The surface that the binder covers is a continuous patch on a small cold shock domain protein from Cyanophyceae, built from neighbouring strands and the loops between them. It offers greasy and aromatic side chains, exposed backbone, and several charged groups. The binder is a nanobody, a single antibody domain that reaches the patch with its three variable loops (CDR1, CDR2 and CDR3) and part of its framework. Residues are counted sequentially along each chain shown, not by an antibody numbering scheme.

Target sequence: MHKGKLTVWKDDKGFGFIKPEKGGQEVFIHITALKNSNQRPKVGETIYYQIAVEKNGKLRAKSALIEGDISQPKSSGFFWL

Starting nanobody, the first baseline: QVQLQESGGGLVQAGGSLRLSCAASGQTSSISLLGWFRQAPGKEREFVALIEVISGDTYYADSVQGRFTISRDNAETTVYLQMNSLKPEDTAVYYCAANDLSRYYSPEPKYYWGQGTQVTVSS

Co-folded model of the target and the binder:
Amino acid sequence: MHKGKLTVWKDDKGFGFIKPEKGGQEVFIHITALKNSNQRPKVGETIYYQIAVEKNGKLRAKSALIEGDISQPKSSGFFWL
Amino acid sequence: QVQLQESGGGLVQAGGSLRLSCAASGQTSSISLLGWFRQAPGKEREFVALIEVISGDTYYADSVQGRFTISRDNAETTVYLQMNSLKPEDTAVYYCAANDLSRYYSPEPKYYWGQGTQVTVSS
């Protein structure tokens, strides 16, 4: 599980970028990666996420959670598998 | 601003091995990702293996996981792809690729590309 800060959010397009805690390439995040959240993402929030690499080479966040989100997480056993 | 030069492609029998090399030159200080893509005839160019420069984390396409290894020589600006247990399905033009941090905020990644090296795996 990776950790980073949301630094960009394009609300009208439903995507943004995460600055990883350990540095390096900023990670693309689409709103669909935040399916456990009922809240709009806000710049400055801490995000926990896993990385997937698309066929075009884009690193993107998947299965992301916002720290302090009051939404109840899903308890599905195959969320990642 | 970044030049990428591949070497090591060729013809090999199934089950064989090849090692690709790519030398990066120019303004390499902004490069955050290095690696390899491939394009088979009639298909889109696709990710094969990537390495993050700062973290050293590596990523592999599912089709090559466990058979291919990406590595980087920290003393040189060279990235390698060791390809073992080659299959006819691995036949493609292999491209060295580098991603530049200056492409921040784009939903589509922008890579610098080498000219490509042909890998042909015969059965």

On the target, Ile51, Val53 and Leu59 form a hydrophobic area met by the binder's Tyr59, in CDR2. Phe17 and Phe28 lie under CDR3. The loop from Lys22 to Glu26 faces all three CDRs: the binder's Asp57 forms a salt bridge with Lys22, while its Ser32 and Asn99 hydrogen-bond to Gln25. At another edge, target residues Asn56, Gly57 and Lys58 meet the end of CDR3 and the framework residue Phe37.

Structures and binding effects here are computed, not measured; however plausible, they remain predictions.

## Mutant 1: Y111V

The replacement is at the end of CDR3. In the baseline, the side chain of Tyr111 hydrogen-bonds to the backbone of the target's Gly57 and packs against that glycine.

Y111V is expected to hurt binding badly, so the baseline stays as it was. The model finds no reliable placement for the mutant, leaving no new contacts to compare. A likely reason is polarity: valine is smaller than tyrosine, and its side chain cannot form a hydrogen bond.

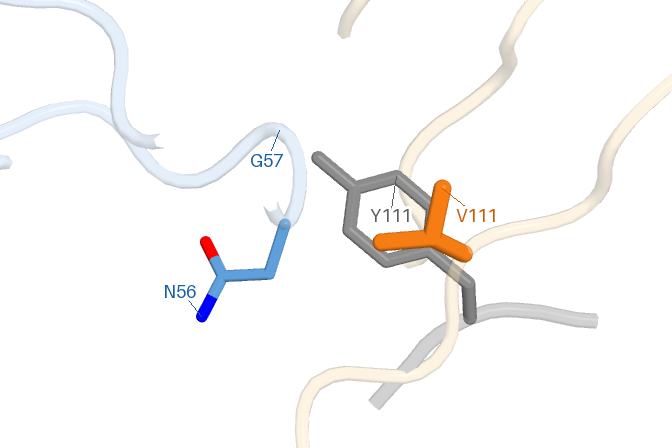
Close-up of Y111V, with the old side chain in gray, the new one in orange, and the target's Asn56 and Gly57 in blue. These views use one predicted model apiece and draw its polar contacts as dashes; a bond that most other predictions lack is treated as absent in the text.

## Mutant 2: P109R

Pro109, also in CDR3, rests against the target's Asn56 and Lys58. The replacement exchanges a compact, uncharged side chain for a long, positively charged one.

The mutant is predicted to bind far more weakly, and the baseline is kept. Again the binder cannot be placed with confidence. Charge may be part of the problem, since arginine would arrive beside Lys58, which is also positive.

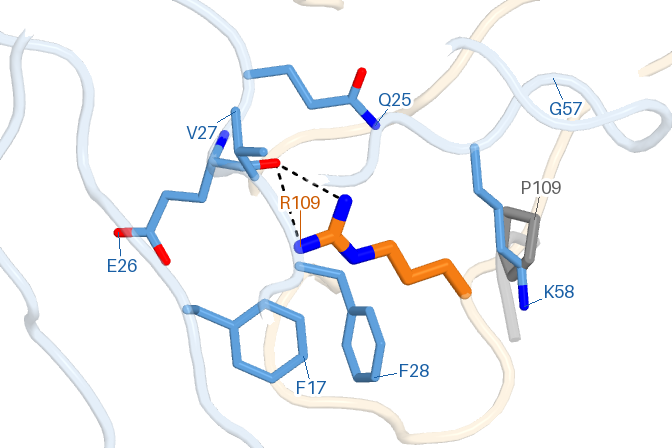
Close-up of P109R, with the target's Phe17, Gln25, Glu26, Val27, Phe28, Gly57 and Lys58.

## Mutant 3: D100L

Asp100 sits in CDR3 but has no lasting contact with the target. Here a negatively charged residue gives way to a hydrophobic one.

D100L is predicted to be helpful, by a plain margin, and becomes the new baseline. Leu100 itself makes only marginal contact with the target's Gln25. Elsewhere, the binder's Ile54 gains packing on Gly23, while its Leu33 gives up packing on Gln25 and keeps Leu59. These modest exchanges do not really explain the gain.

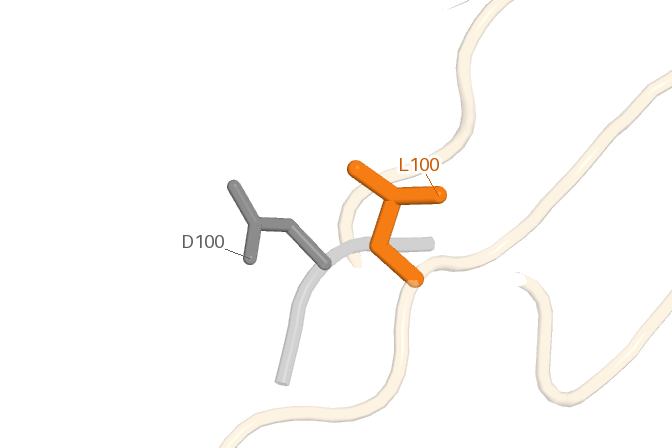
Close-up of D100L, where no target residue lies close enough to be drawn.

## Mutant 4: E108D

Glu108, in CDR3, hydrogen-bonds to the target's Asn56. The replacement keeps the negative charge but shortens the side chain.

The change is predicted to be harmless: binding stays about level, and the baseline does not change. Asp108 has no stable contact with the target in this model. The hydrogen bond to Asn56 therefore seems to contribute little here.

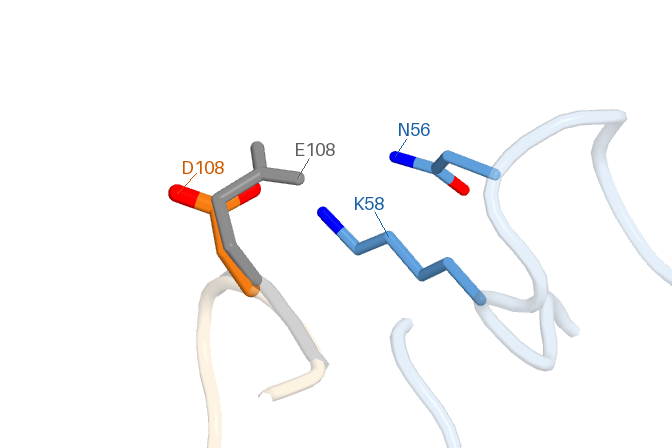
Close-up of E108D, with the target's Asn56 and Lys58.

## Mutant 5: L33A, I54V and Y59L

Three hydrophobic positions change together. Leu33 in CDR1 packs on the target's Leu59; Ile54 in CDR2 packs on Gly23; Tyr59 in CDR2 packs on Ile51 and Val53. Each replacement is smaller, and Y59L also removes an aromatic ring.

Together they are expected to hurt severely, and the baseline stands. The mutant has no dependable predicted pose, so its contacts cannot be read. Lost hydrophobic bulk is a reasonable suspect, but this mutant cannot show which replacement matters most.

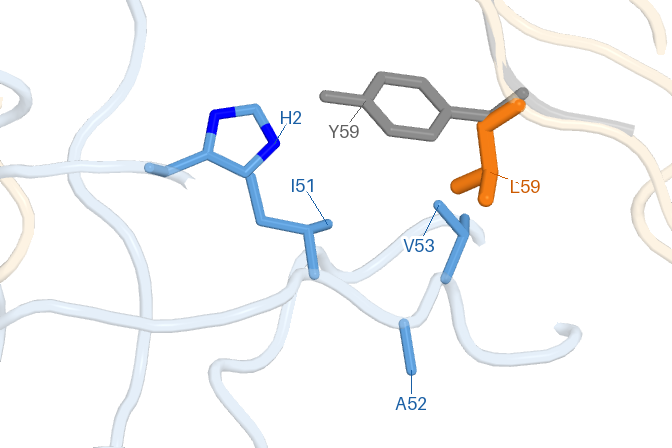
Close-up of Y59L laid onto the earlier design's pose, with the target's His2, Ile51, Ala52 and Val53.

## Mutant 6: D57K, L101I and Y105W

In the current baseline, Asp57 of CDR2 only grazes the target's His2. In CDR3, Leu101 packs on Gly24 and Gln25, and Tyr105 packs on Val8, Phe17 and Glu26. The replacements reverse a charge, exchange one aliphatic residue for another, and enlarge an aromatic one.

This mutant is predicted to bind far more weakly and is not carried forward. Lys57 now packs on His2, and Trp105 keeps Val8 and Phe17 while exchanging Glu26 for Lys10. Ile101, however, holds no steady contact, and Ile54 loses Gly23. The positive charge introduced near Lys22 may contribute, but the three effects cannot be separated.

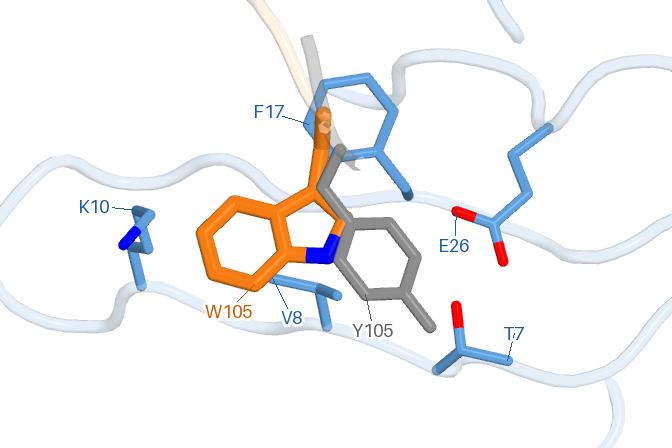
Close-up of Y105W, with the target's Thr7, Val8, Lys10, Phe17 and Glu26.

## Mutant 7: S32N, E52D and Y105S

Ser32 in CDR1 hydrogen-bonds to the target's Gln25. Glu52 in CDR2 lies at the margin of Gly24 and Gln25. Tyr105 again covers Val8, Phe17 and Glu26, and serine would remove its ring.

The combination is predicted to make almost no difference, so the baseline remains. Asn32 and Ser105 keep only slight contact with Gln25 and Phe17, respectively. Meanwhile, Asp52 packs on Gly24 and its side chain hydrogen-bonds to the backbone of Gln25; Leu33 gains Gln25 and Pro107 gains Phe28. Gains and losses may offset each other, though the shares are unknown.

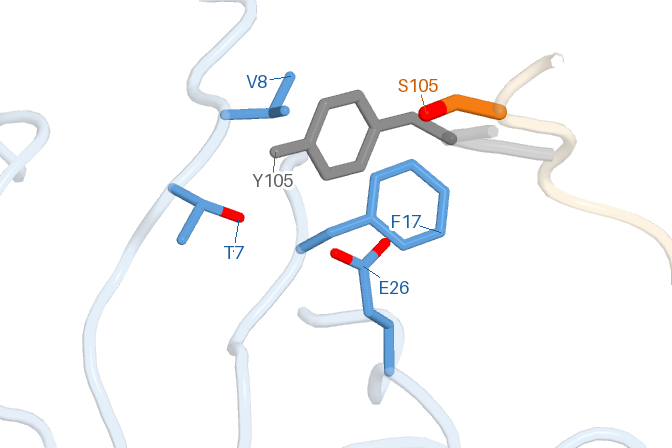
Close-up of Y105S, with the target's Thr7, Val8, Phe17 and Glu26.

## Mutant 8: E52L

The baseline still has Glu52, at the margin of the target's Gly24 and Gln25. This replacement tests a hydrophobic side chain there, on its own.

E52L is expected to hurt, to a plain degree, and is set aside. Leu52 does find a hydrophobic partner, packing on Leu59, but the binder's Leu33 loses its own packing on that residue. The new contact may largely duplicate an old one, while the acidic group is lost.

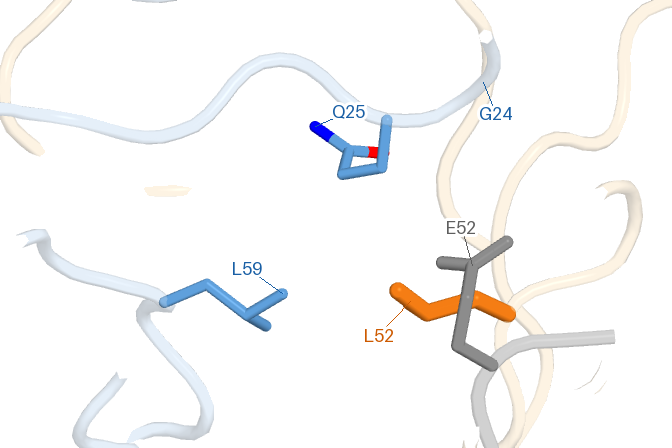
Close-up of E52L, with the target's Gly24, Gln25 and Leu59.

## Mutant 9: N99L

Asn99, near the start of CDR3, barely reaches the target's Gln25 in the current baseline. Leucine replaces its polar side chain with a hydrophobic one.

The mutant is predicted to bind more tightly, by a plain margin, and N99L joins D100L in the baseline. Leu99 packs on Gln25, and Ser32 and Leu33 now pack there too. Better packing around Gln25 probably accounts for at least some of the improvement.

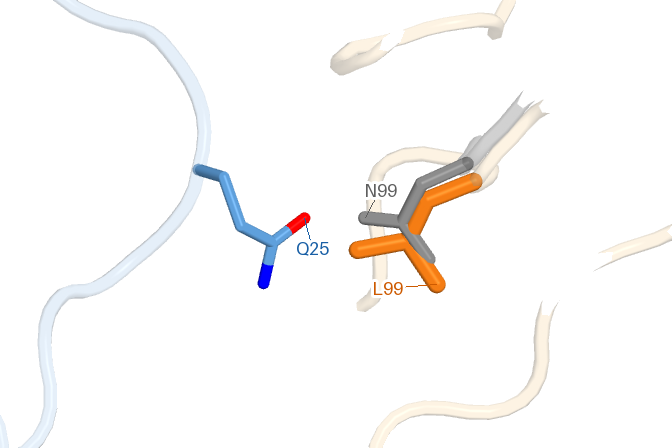
Close-up of N99L, with the target's Gln25.

## Mutant 10: E52D, L101G and E108D

In this baseline, Glu52 packs on the target's Gly24 and hydrogen-bonds to the backbone of Gln25. Leu101 packs on both residues, while Glu108 has no lasting contact. Two replacements shorten acidic side chains; the third removes a side chain altogether.

Together they are predicted to be helpful, again plainly, and all three enter the baseline. Asp52 preserves the contacts of Glu52, and Asp108 hydrogen-bonds to Asn56. Gly101 scarcely meets Gln25, but nearby Ser102 forms a backbone-to-backbone hydrogen bond with Glu26, and Arg103 packs on Glu26. Tyr59 gains Leu59, as Leu33 loses it and Ser32 loses Gln25. Glycine's small size may let CDR3 settle closer, but the credit cannot be divided.

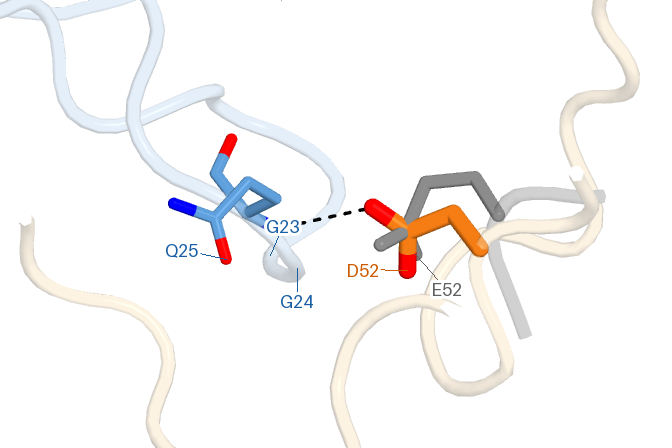
Close-up of E52D, with the target's Gly23, Gly24 and Gln25.

## Mutant 11: S102A

Ser102 joins the target through its backbone, with hydrogen bonds to Gln25 and to the backbone of Glu26. The replacement removes only the side chain's hydroxyl group.

S102A is predicted to be harmless, with binding essentially unchanged, and the baseline is retained. Ala102 keeps both hydrogen bonds. This fits a position where the backbone does the work and the hydroxyl adds little.

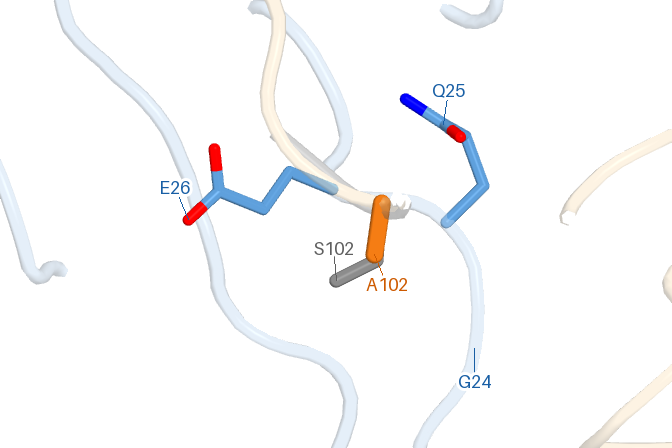
Close-up of S102A, with the target's Gly24, Gln25 and Glu26.

## Mutant 12: Y59R

Tyr59 now packs on three hydrophobic target residues: Ile51, Val53 and Leu59. Arginine is long enough to reach far, but it carries a positive charge.

The replacement is expected to hurt greatly, and Tyr59 stays in the baseline. No trustworthy arrangement emerges for the mutant. The likely difficulty is placing a charged group against a hydrophobic surface.

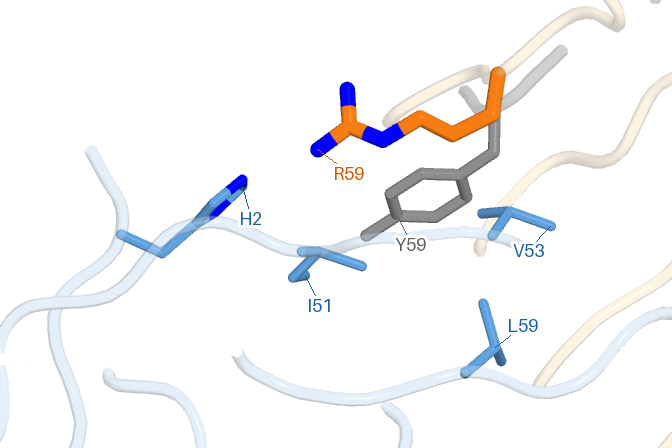
Close-up of Y59R, with the target's His2, Ile51, Val53 and Leu59.

## Mutant 13: D108E

Asp108 hydrogen-bonds to the target's Asn56. This replacement restores the longer acid at that position alone.

Binding is predicted to be about equal, so the baseline keeps Asp108. Glu108 makes only slight contact with Asn56. As with the reverse replacement earlier, losing this hydrogen bond appears to cost little.

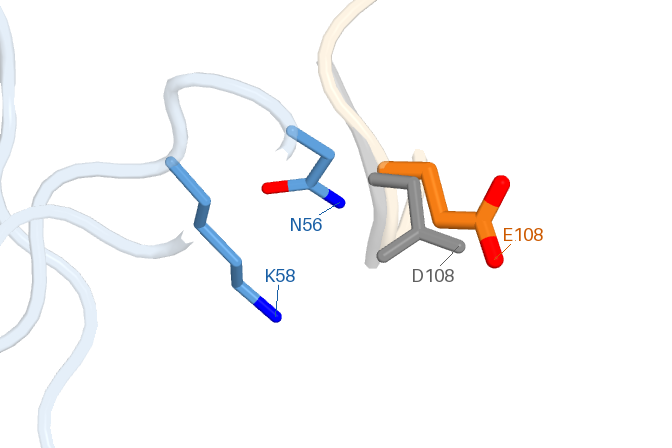
Close-up of D108E, with the target's Asn56 and Lys58.

## Mutant 14: D52E

Asp52 packs on the target's Gly24 and hydrogen-bonds to the backbone of Gln25. Glutamate has the same charge on a longer side chain.

The mutant is predicted to bind far more weakly, and Asp52 remains. Glu52 loses both steady contacts, although Leu33 gains packing on Leu59. Side-chain length seems to matter in this setting; Glu52 did make the same contacts in an earlier baseline, before Gly101 and Asp108 were present.

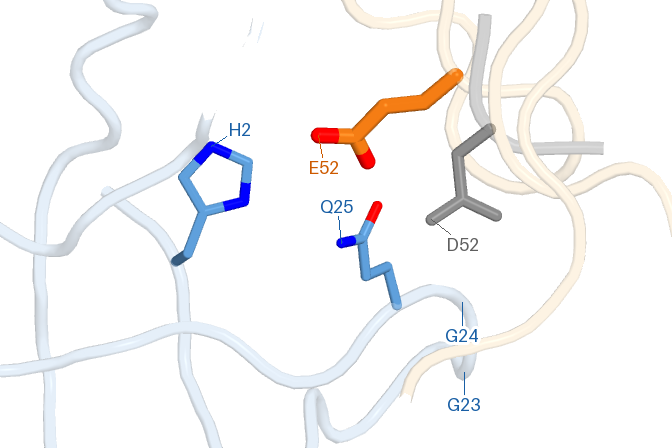
Close-up of D52E, with the target's His2, Gly23, Gly24 and Gln25.

## Mutant 15: P109A

Pro109 packs on the target's Asn56 and Lys58. Alanine is also uncharged, but smaller.

P109A is predicted to be harmful, to a plain degree, and the baseline is unchanged. Ala109 has no stable target contact, and Tyr104 loses its packing on Val27. The smaller side chain probably covers too little of the surface.

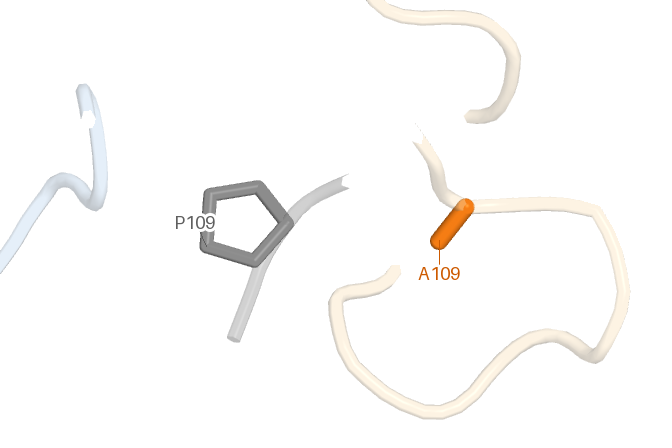
Close-up of P109A, with the old binder laid onto the new pose and no target residue close enough to be drawn.

## Mutant 16: D52H

The same Asp52, with its contacts to Gly24 and Gln25, is now exchanged for histidine. This replaces an acidic side chain with a ring.

D52H is expected to hurt severely, and the baseline keeps its aspartate. The whole binder shifts: His52 only brushes Gln25, Leu33 loses Gln25, Phe37 loses Asn56, and Ile54 loses Gly23. Losing the compact acidic group is a plausible cause.

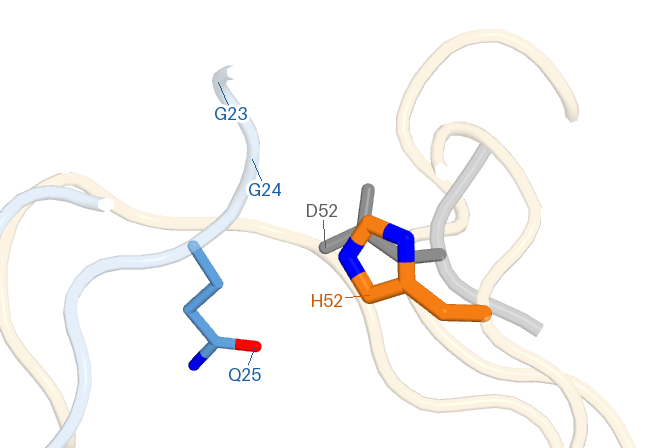
Close-up of D52H, with the target's Gly23, Gly24 and Gln25.

## The best design and what the target wants

The best design carries E52D, N99L, D100L, L101G and E108D, and is predicted to bind far more tightly than the starting nanobody.

Final nanobody: QVQLQESGGGLVQAGGSLRLSCAASGQTSSISLLGWFRQAPGKEREFVALIDVISGDTYYADSVQGRFTISRDNAETTVYLQMNSLKPEDTAVYYCAALLGSRYYSPDPKYYWGQGTQVTVSS

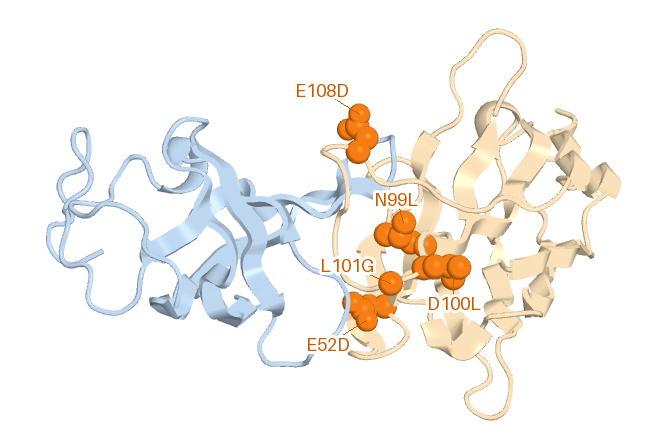
The whole final complex, with the target in pale blue, the binder in pale orange, and the side chains that differ from the start shown as orange spheres.

The predictions favor a binder that meets this target's hydrophobic strands with an aromatic side chain and its glycine-rich loop with a short acid. At binder position 59, tyrosine suits Ile51, Val53 and Leu59; arginine is strongly disfavored, while leucine was tried only within a harmful combination. At position 52, aspartate is the safest choice beside Gly24 and Gln25. Leucine and histidine do worse there, and glutamate's fit depends on the surrounding design.

The end of CDR3 needs Tyr111 for Gly57 and Pro109 for Asn56 and Lys58. Valine at 111, and arginine or alanine at 109, are best avoided. Leucine is favored at 99, where it packs on Gln25, and at 100, where the contacts leave its benefit unexplained.

Other positions allow more freedom. Alanine replaces Ser102 without apparent cost, since the backbone makes the contacts, and position 108 accepts either acid. Gly101 belongs to a helpful combination, but its own value is unproven. Tyr105 could become serine in one neutral combination, so its large contact area may not be essential. In the final model Asp57 forms a salt bridge with Lys22, which makes an acid there sensible; lysine at that position appeared only in a harmful combination, so its separate effect remains open.